# Mutations in a minibinder against a DUF4123 domain-containing protein

The target was a bacterial DUF4123 domain-containing protein.

Target sequence: MGWVARLSGAGSKEEGDGIRLDGAGAYWEVEGPRSFTVLLVALRGWLPDGAVMCFEDGSPDAELRAFMAGYSLPKQSHVPIGTIWPKPLVFHVPASEAALVELARIMERHAEPELAIHFHVYRQETWLLQWYDAFSAPLLLSGSIPREKVEVLACRMGGRIREAIEPAD

Starting binder sequence: QSWREAALDLIRRLIRFLPRISDDQEALARLRAKAAELGEMVADPDTSEEAFEAFFEEVFEETKEAMREAKR

Co-folded model of the target and the binder:
């Protein structure tokens, strides 16, 4: 079962979300890192200018909330998940060097689900990285990223490319 | 929407983090057992939503603490 299709969800809108991997475009599947600290360090100097990180469904403490207050775009509301769990939080954080460095430092002493259950990186209207169900699923990278650049990131994370999925056309 | 369906999703999410505690096999075994107890609570028609929520929050906090400890 391709969880990539699950990321987009049936009936997702065409905006930003609709042009990512749910359109069956090419992508790379790589081994995910053990921690957000490893990932955030690996992304330094790797992401293009204008990249934005999206952290979904975290349970941040006061320190992480303070980070988000200083570095993120305005939050959007989320539908509650029944009466058990508060609405999932979503934070959009421009992937500046300062944000990557500071968040990597914070995550050295935090549990990963405090930051996010789902992690994405996008730029303009293009998804670059999707890690739906972080730490349980493979990390996916846009097929628009050259193999050599993907290999650099994989190496920095201590892993390798598992698979390259070519577009049907 | 049944709280039991949402509860199953929460248990699955918690279970996905358990492999990240691999350096502490005793904590991993304990948390796996508690995840199984959560599943039994969902299956038990006498379990209240409030009882499930209280125990889930306890187990989730314990899981997060074990993950923080694994980083030391």

All structures and binding outcomes below were predicted by computation, and none was measured.

## R13I

In the binder's first helix, R13 formed a salt bridge with target D57 and rested against target I117. R13I was predicted to make binding no different, so the starting design remained the parent sequence, the best so far. Isoleucine only grazed target L7 and I117, suggesting that the salt bridge contributed little in this pose.

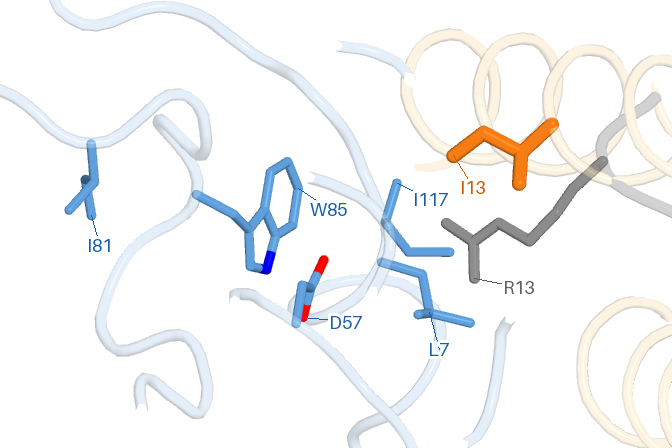
R13I near target L7, D57 and I117, with the old side chain gray, the new one orange and target residues blue. In every panel, a dashed line is a polar contact in that particular model; the text goes by what most predictions agree on, which may be fewer bonds.

## A7S/Q25G

Neither binder A7, in helix 1, nor Q25, in helix 2, touched the target consistently. As a result of A7S/Q25G, predicted affinity increased, and the variant became the parent sequence. Serine and glycine made no lasting contacts either, leaving the gain unexplained.

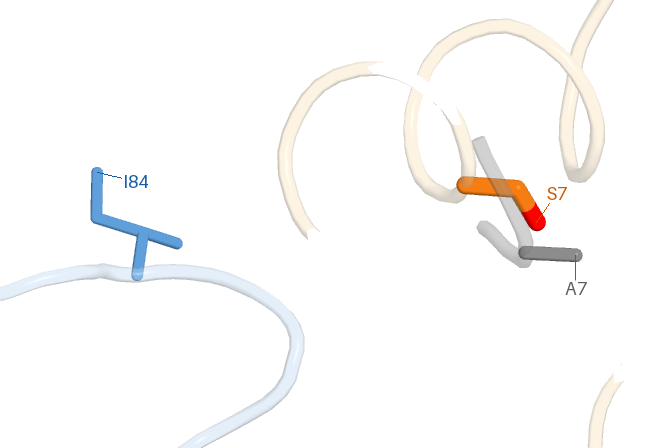
A7S near target I84.

## R12E/R16E

On binder helix 1, R12 paired with target D133, and R16 lay against target S136. R12E/R16E weakened modelled binding to the target and was dropped. E16 hydrogen-bonded to S136, but E12 found no partner, and binder F17 lost touch with target F135. Placing two carboxylates near the acidic D133 may have been unfavorable.

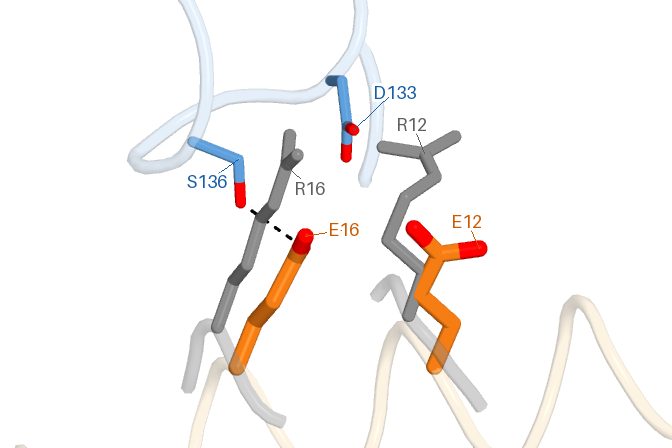
R12E and R16E with target D133 and S136.

## F60V

In binder helix 3, F60 packed against target P113. F60V made predicted binding weaker and was not kept. Valine had no stable contact, the binder shifted, and its K64 also left P113. New contacts, including binder L10 with target W3 and binder F56 with target V4, evidently did not compensate. Valine was probably too short to replace an aromatic ring against the proline.

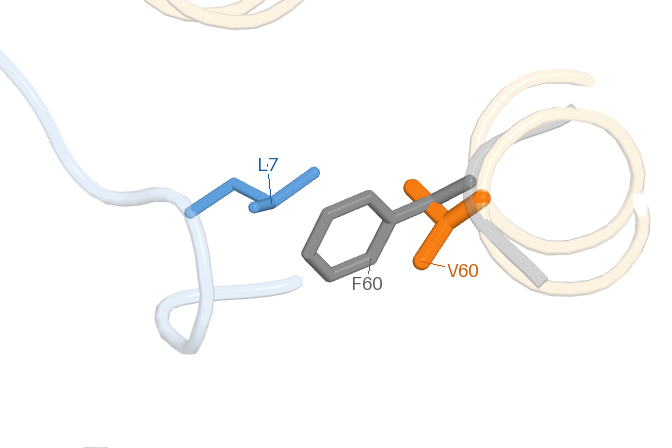
F60V near target L7, with the two binders superimposed.

## F60V/R68K

Binder F60 contacted target P113, while R68, further along helix 3, lay against target H110, A111 and E114 and formed a salt bridge with E114. As a result of F60V/R68K, computed affinity decreased sharply, and the parent sequence stayed. No reliable binding pose emerged. Since F60V alone had cost less, lysine probably added to the damage despite keeping the positive charge.

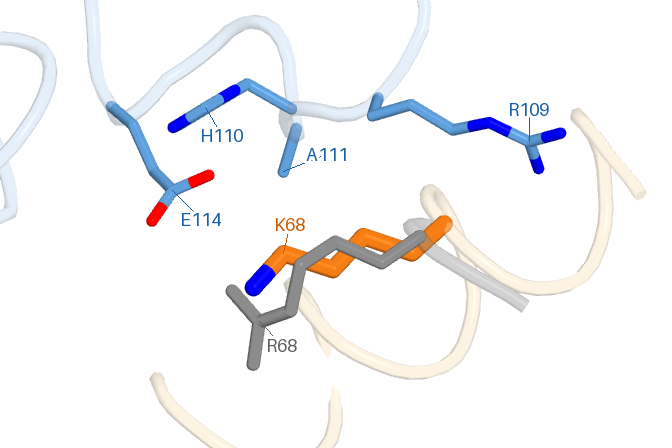
R68K with target R109, H110, A111 and E114.

## P19A/E53M

Binder P19, in helix 1, and E53, in helix 3, had no persistent target contacts. P19A/E53M strengthened predicted binding to the target, and both mutations entered the parent sequence. Neither new residue engaged the target steadily. Alanine suits a helix better than proline and may have stabilized the binder, but neither mutation was tested alone.

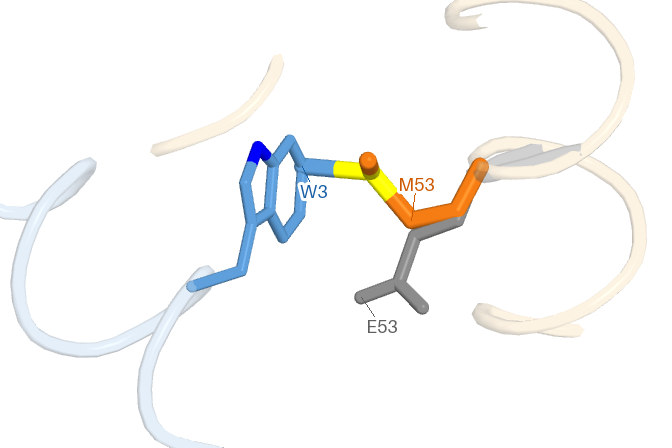
E53M near target W3, with the two binders superimposed.

## K64E/K71H

On binder helix 3, K64 hydrogen-bonded to target S59 and touched A111 and P113. Binder K71 lay along target E108 to H110, hydrogen-bonded to the backbone of M107 and H110, and paired with E112. K64E/K71H was predicted to make binding much weaker and was discarded. The variant could not be placed on the target with confidence. Losing two positive charges beside acidic target E112 and E114 was a plausible cause, and histidine also lacks lysine's reach.

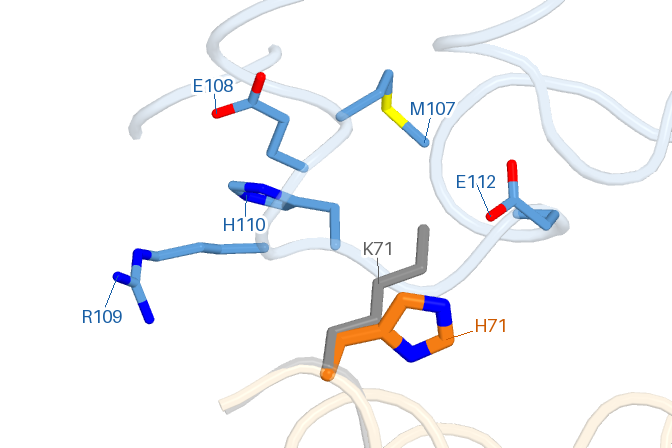
K71H superimposed on the parent complex, with target M107, H110 and E112.

## E49P/R68K

Binder E49, in helix 3, made no regular target contact, whereas R68 met target H110, A111 and E114. As a result of E49P/R68K, modelled affinity decreased, and neither mutation was retained. Lysine preserved these contacts, including the E114 salt bridge, and P49 made none, but binder R12 lost its bridge to target D133. Proline may have disturbed the helix, or lysine may have held E114 less well than arginine.

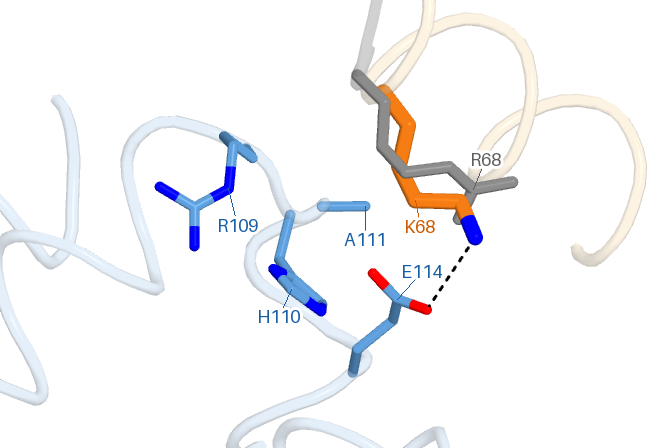
R68K beside target H110, A111 and E114.

## M67V

Binder M67, in helix 3, spanned target A111, E112 and P113. M67V weakened predicted binding to the target and was set aside. Valine reached only A111, and the pose moved. Binder I21 gained contact with target F135, among other additions, but binder R12, R13 and R20 lost their links to target D133, I117 and R34, respectively. A short, branched side chain apparently could not cover the surface that flexible methionine did.

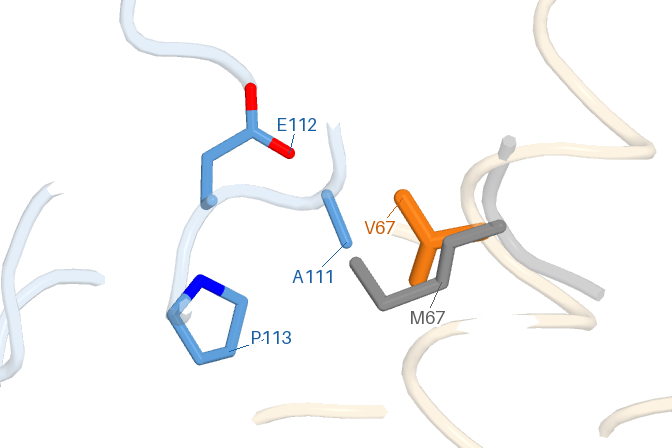
M67V with target A111, E112 and P113.

## F60V/R68Y

Binder F60 rested on target P113, and binder R68 touched target H110 and A111 while pairing with E114. F60V/R68Y made computed binding far weaker, leaving the parent sequence in place. The modelling yielded no dependable pose. Uncharged tyrosine cannot form the salt bridge, but lysine had also fared badly alongside F60V, so charge alone was unlikely to be the explanation.

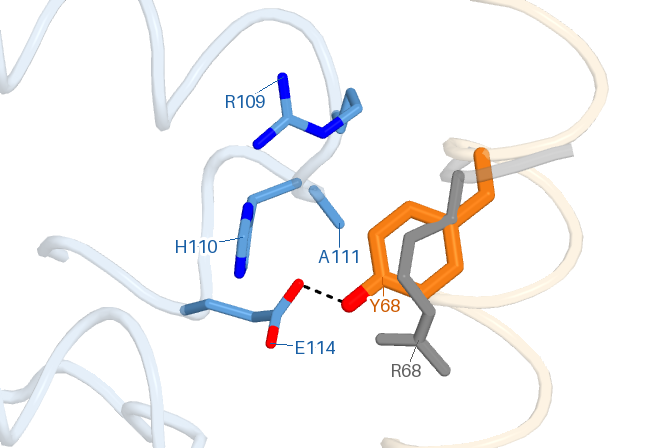
R68Y with target R109, H110, A111 and E114.

## R16E

Binder R16 lay against target S136 and hydrogen-bonded to its backbone. As a result of R16E, predicted affinity increased, and this variant became the parent sequence. Glutamate made no steady contact, but the binder repositioned. Its L10 took over target I117 from R13, which now touched target D133 and hydrogen-bonded to S136. Binder F17 left target P113, and binder R12 lost its bridge to D133.

The benefit probably came from this reseating of helix 1. The earlier R12E/R16E result may therefore have reflected the added glutamate at position 12, although the parent sequences also differed.

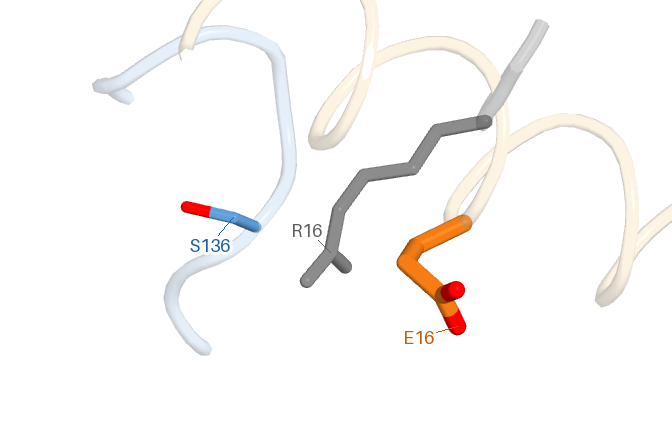
R16E near target S136.

## M53F/K71S

Binder M53 had no regular target partner, while K71 bonded to the backbone of target M107 and H110 and paired with E112. M53F/K71S greatly weakened modelled binding to the target and was not adopted. No convincing pose was found. Serine is too short and lacks the charge to reproduce lysine's interactions, though the phenylalanine could also have contributed.

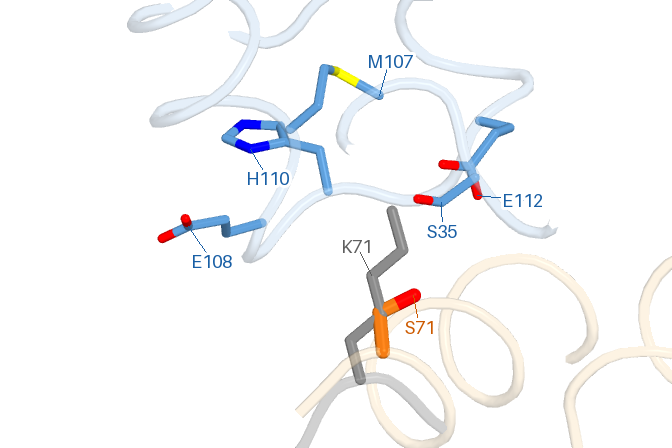
K71S superimposed on the parent complex, with target M107, H110 and E112.

## S7Q

Binder S7, in helix 1, made no sustained target contact. S7Q was expected to make binding essentially no different, and serine was kept. Glutamine found no partner either, consistent with a tolerant position outside the interface.

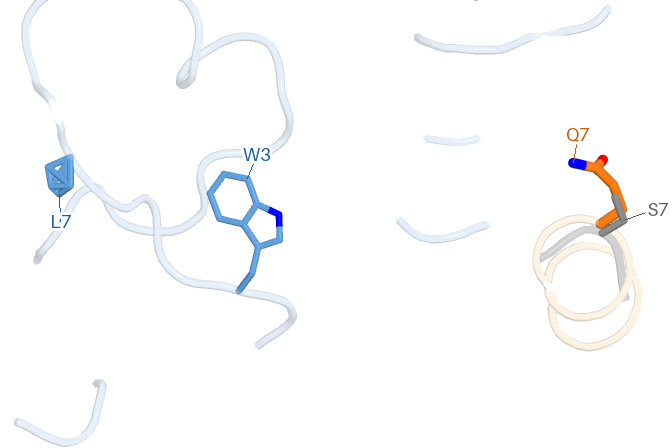
S7Q near target W3 and L7.

## R20W

In binder helix 1, R20 hydrogen-bonded through its own backbone to target R34 and also bonded to the backbone of target F135. As a result of R20W, predicted affinity fell steeply, and the mutation was dropped. Tryptophan kept the R34 bond, added another to that residue's backbone and touched target E112, but lost the F135 bond. The pose shifted, reversing the contact changes that had accompanied R16E. The bulky ring probably prevented that seating of helix 1.

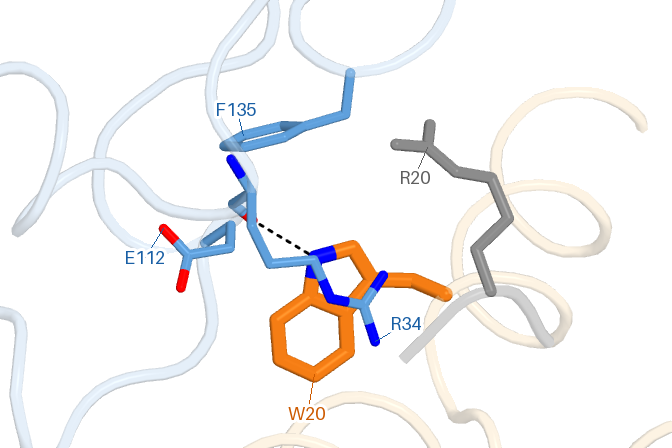
R20W with target R34, E112 and F135, with the two binders superimposed.

## L10N/K71G

Binder L10, in helix 1, packed against target I117, and binder K71 held target M107, H110 and E112. L10N/K71G severely weakened computed binding to the target and was not carried forward. The variant had no well-defined pose. Polar asparagine is a poor partner for isoleucine, and glycine offers no side chain, so either change could have been responsible.

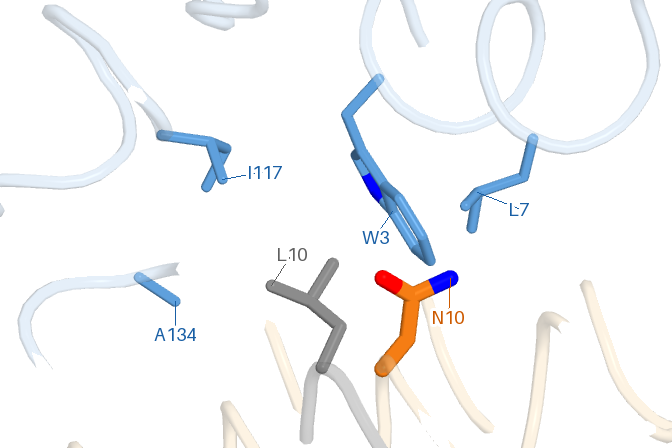
L10N superimposed on the parent complex, with target W3, L7, I117 and A134.

## R20H/F60P

Binder R20 bonded to target R34 and F135, and binder F60 covered target P113. R20H/F60P made predicted binding much weaker, and the parent sequence stood. No pose could be assigned reliably. Histidine may have fallen short of the F135 backbone, while proline removed an aromatic contact and probably distorted helix 3.

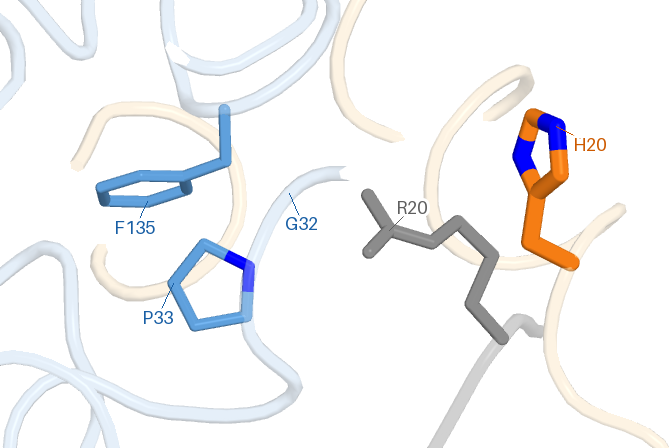
R20H superimposed on the parent complex, with target G32, P33 and F135.

## What the target favors

The best design carried A7S/R16E/P19A/Q25G/E53M and was predicted, with a confidently modelled interface, to bind far better than the starting design.

Final binder sequence: QSWREASLDLIRRLIEFLARISDDGEALARLRAKAAELGEMVADPDTSEEAFMAFFEEVFEETKEAMREAKR

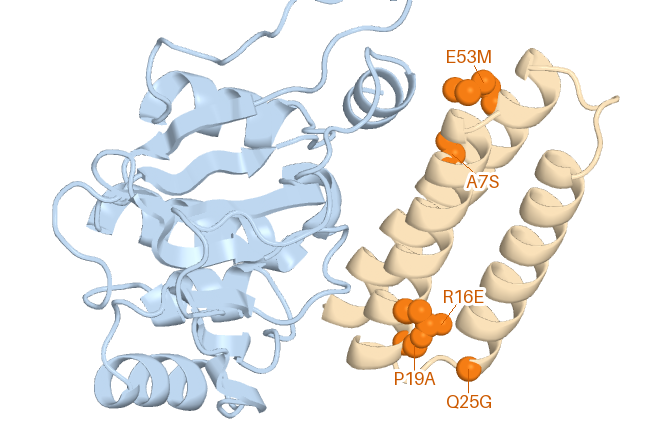
The final complex, with the target pale blue, the binder pale orange and side chains that differ from the start as orange spheres.

The predictions favored large nonpolar side chains, binder F60 and M67, against target P113, with valine inadequate at both positions. They also favored long cationic side chains on helix 3: binder K64 along target A111 and P113, R68 at target E114, and K71 at target E112 and the neighboring backbone. These three were changed only alongside other mutations, so their individual importance remained uncertain.

On helix 1, the preferred design set nonpolar binder L10, L14 and F17 against a target surface including I117, P113, W131 and F135, and binder I21 against target R34. Of these four, only L10 was varied, and never alone. Binder R20 supplied a hydrogen bond to the target F135 backbone. Binder R13 engaged target D133 and S136, although it had been replaceable in the starting pose.

Overall, the predictions favored keeping these side chains and placing glutamate at binder position 16, with all gains coming from new residues that made no steady target contact. They argued against tryptophan at position 20, shortening the contacting side chains of helix 3, and removing their positive charges.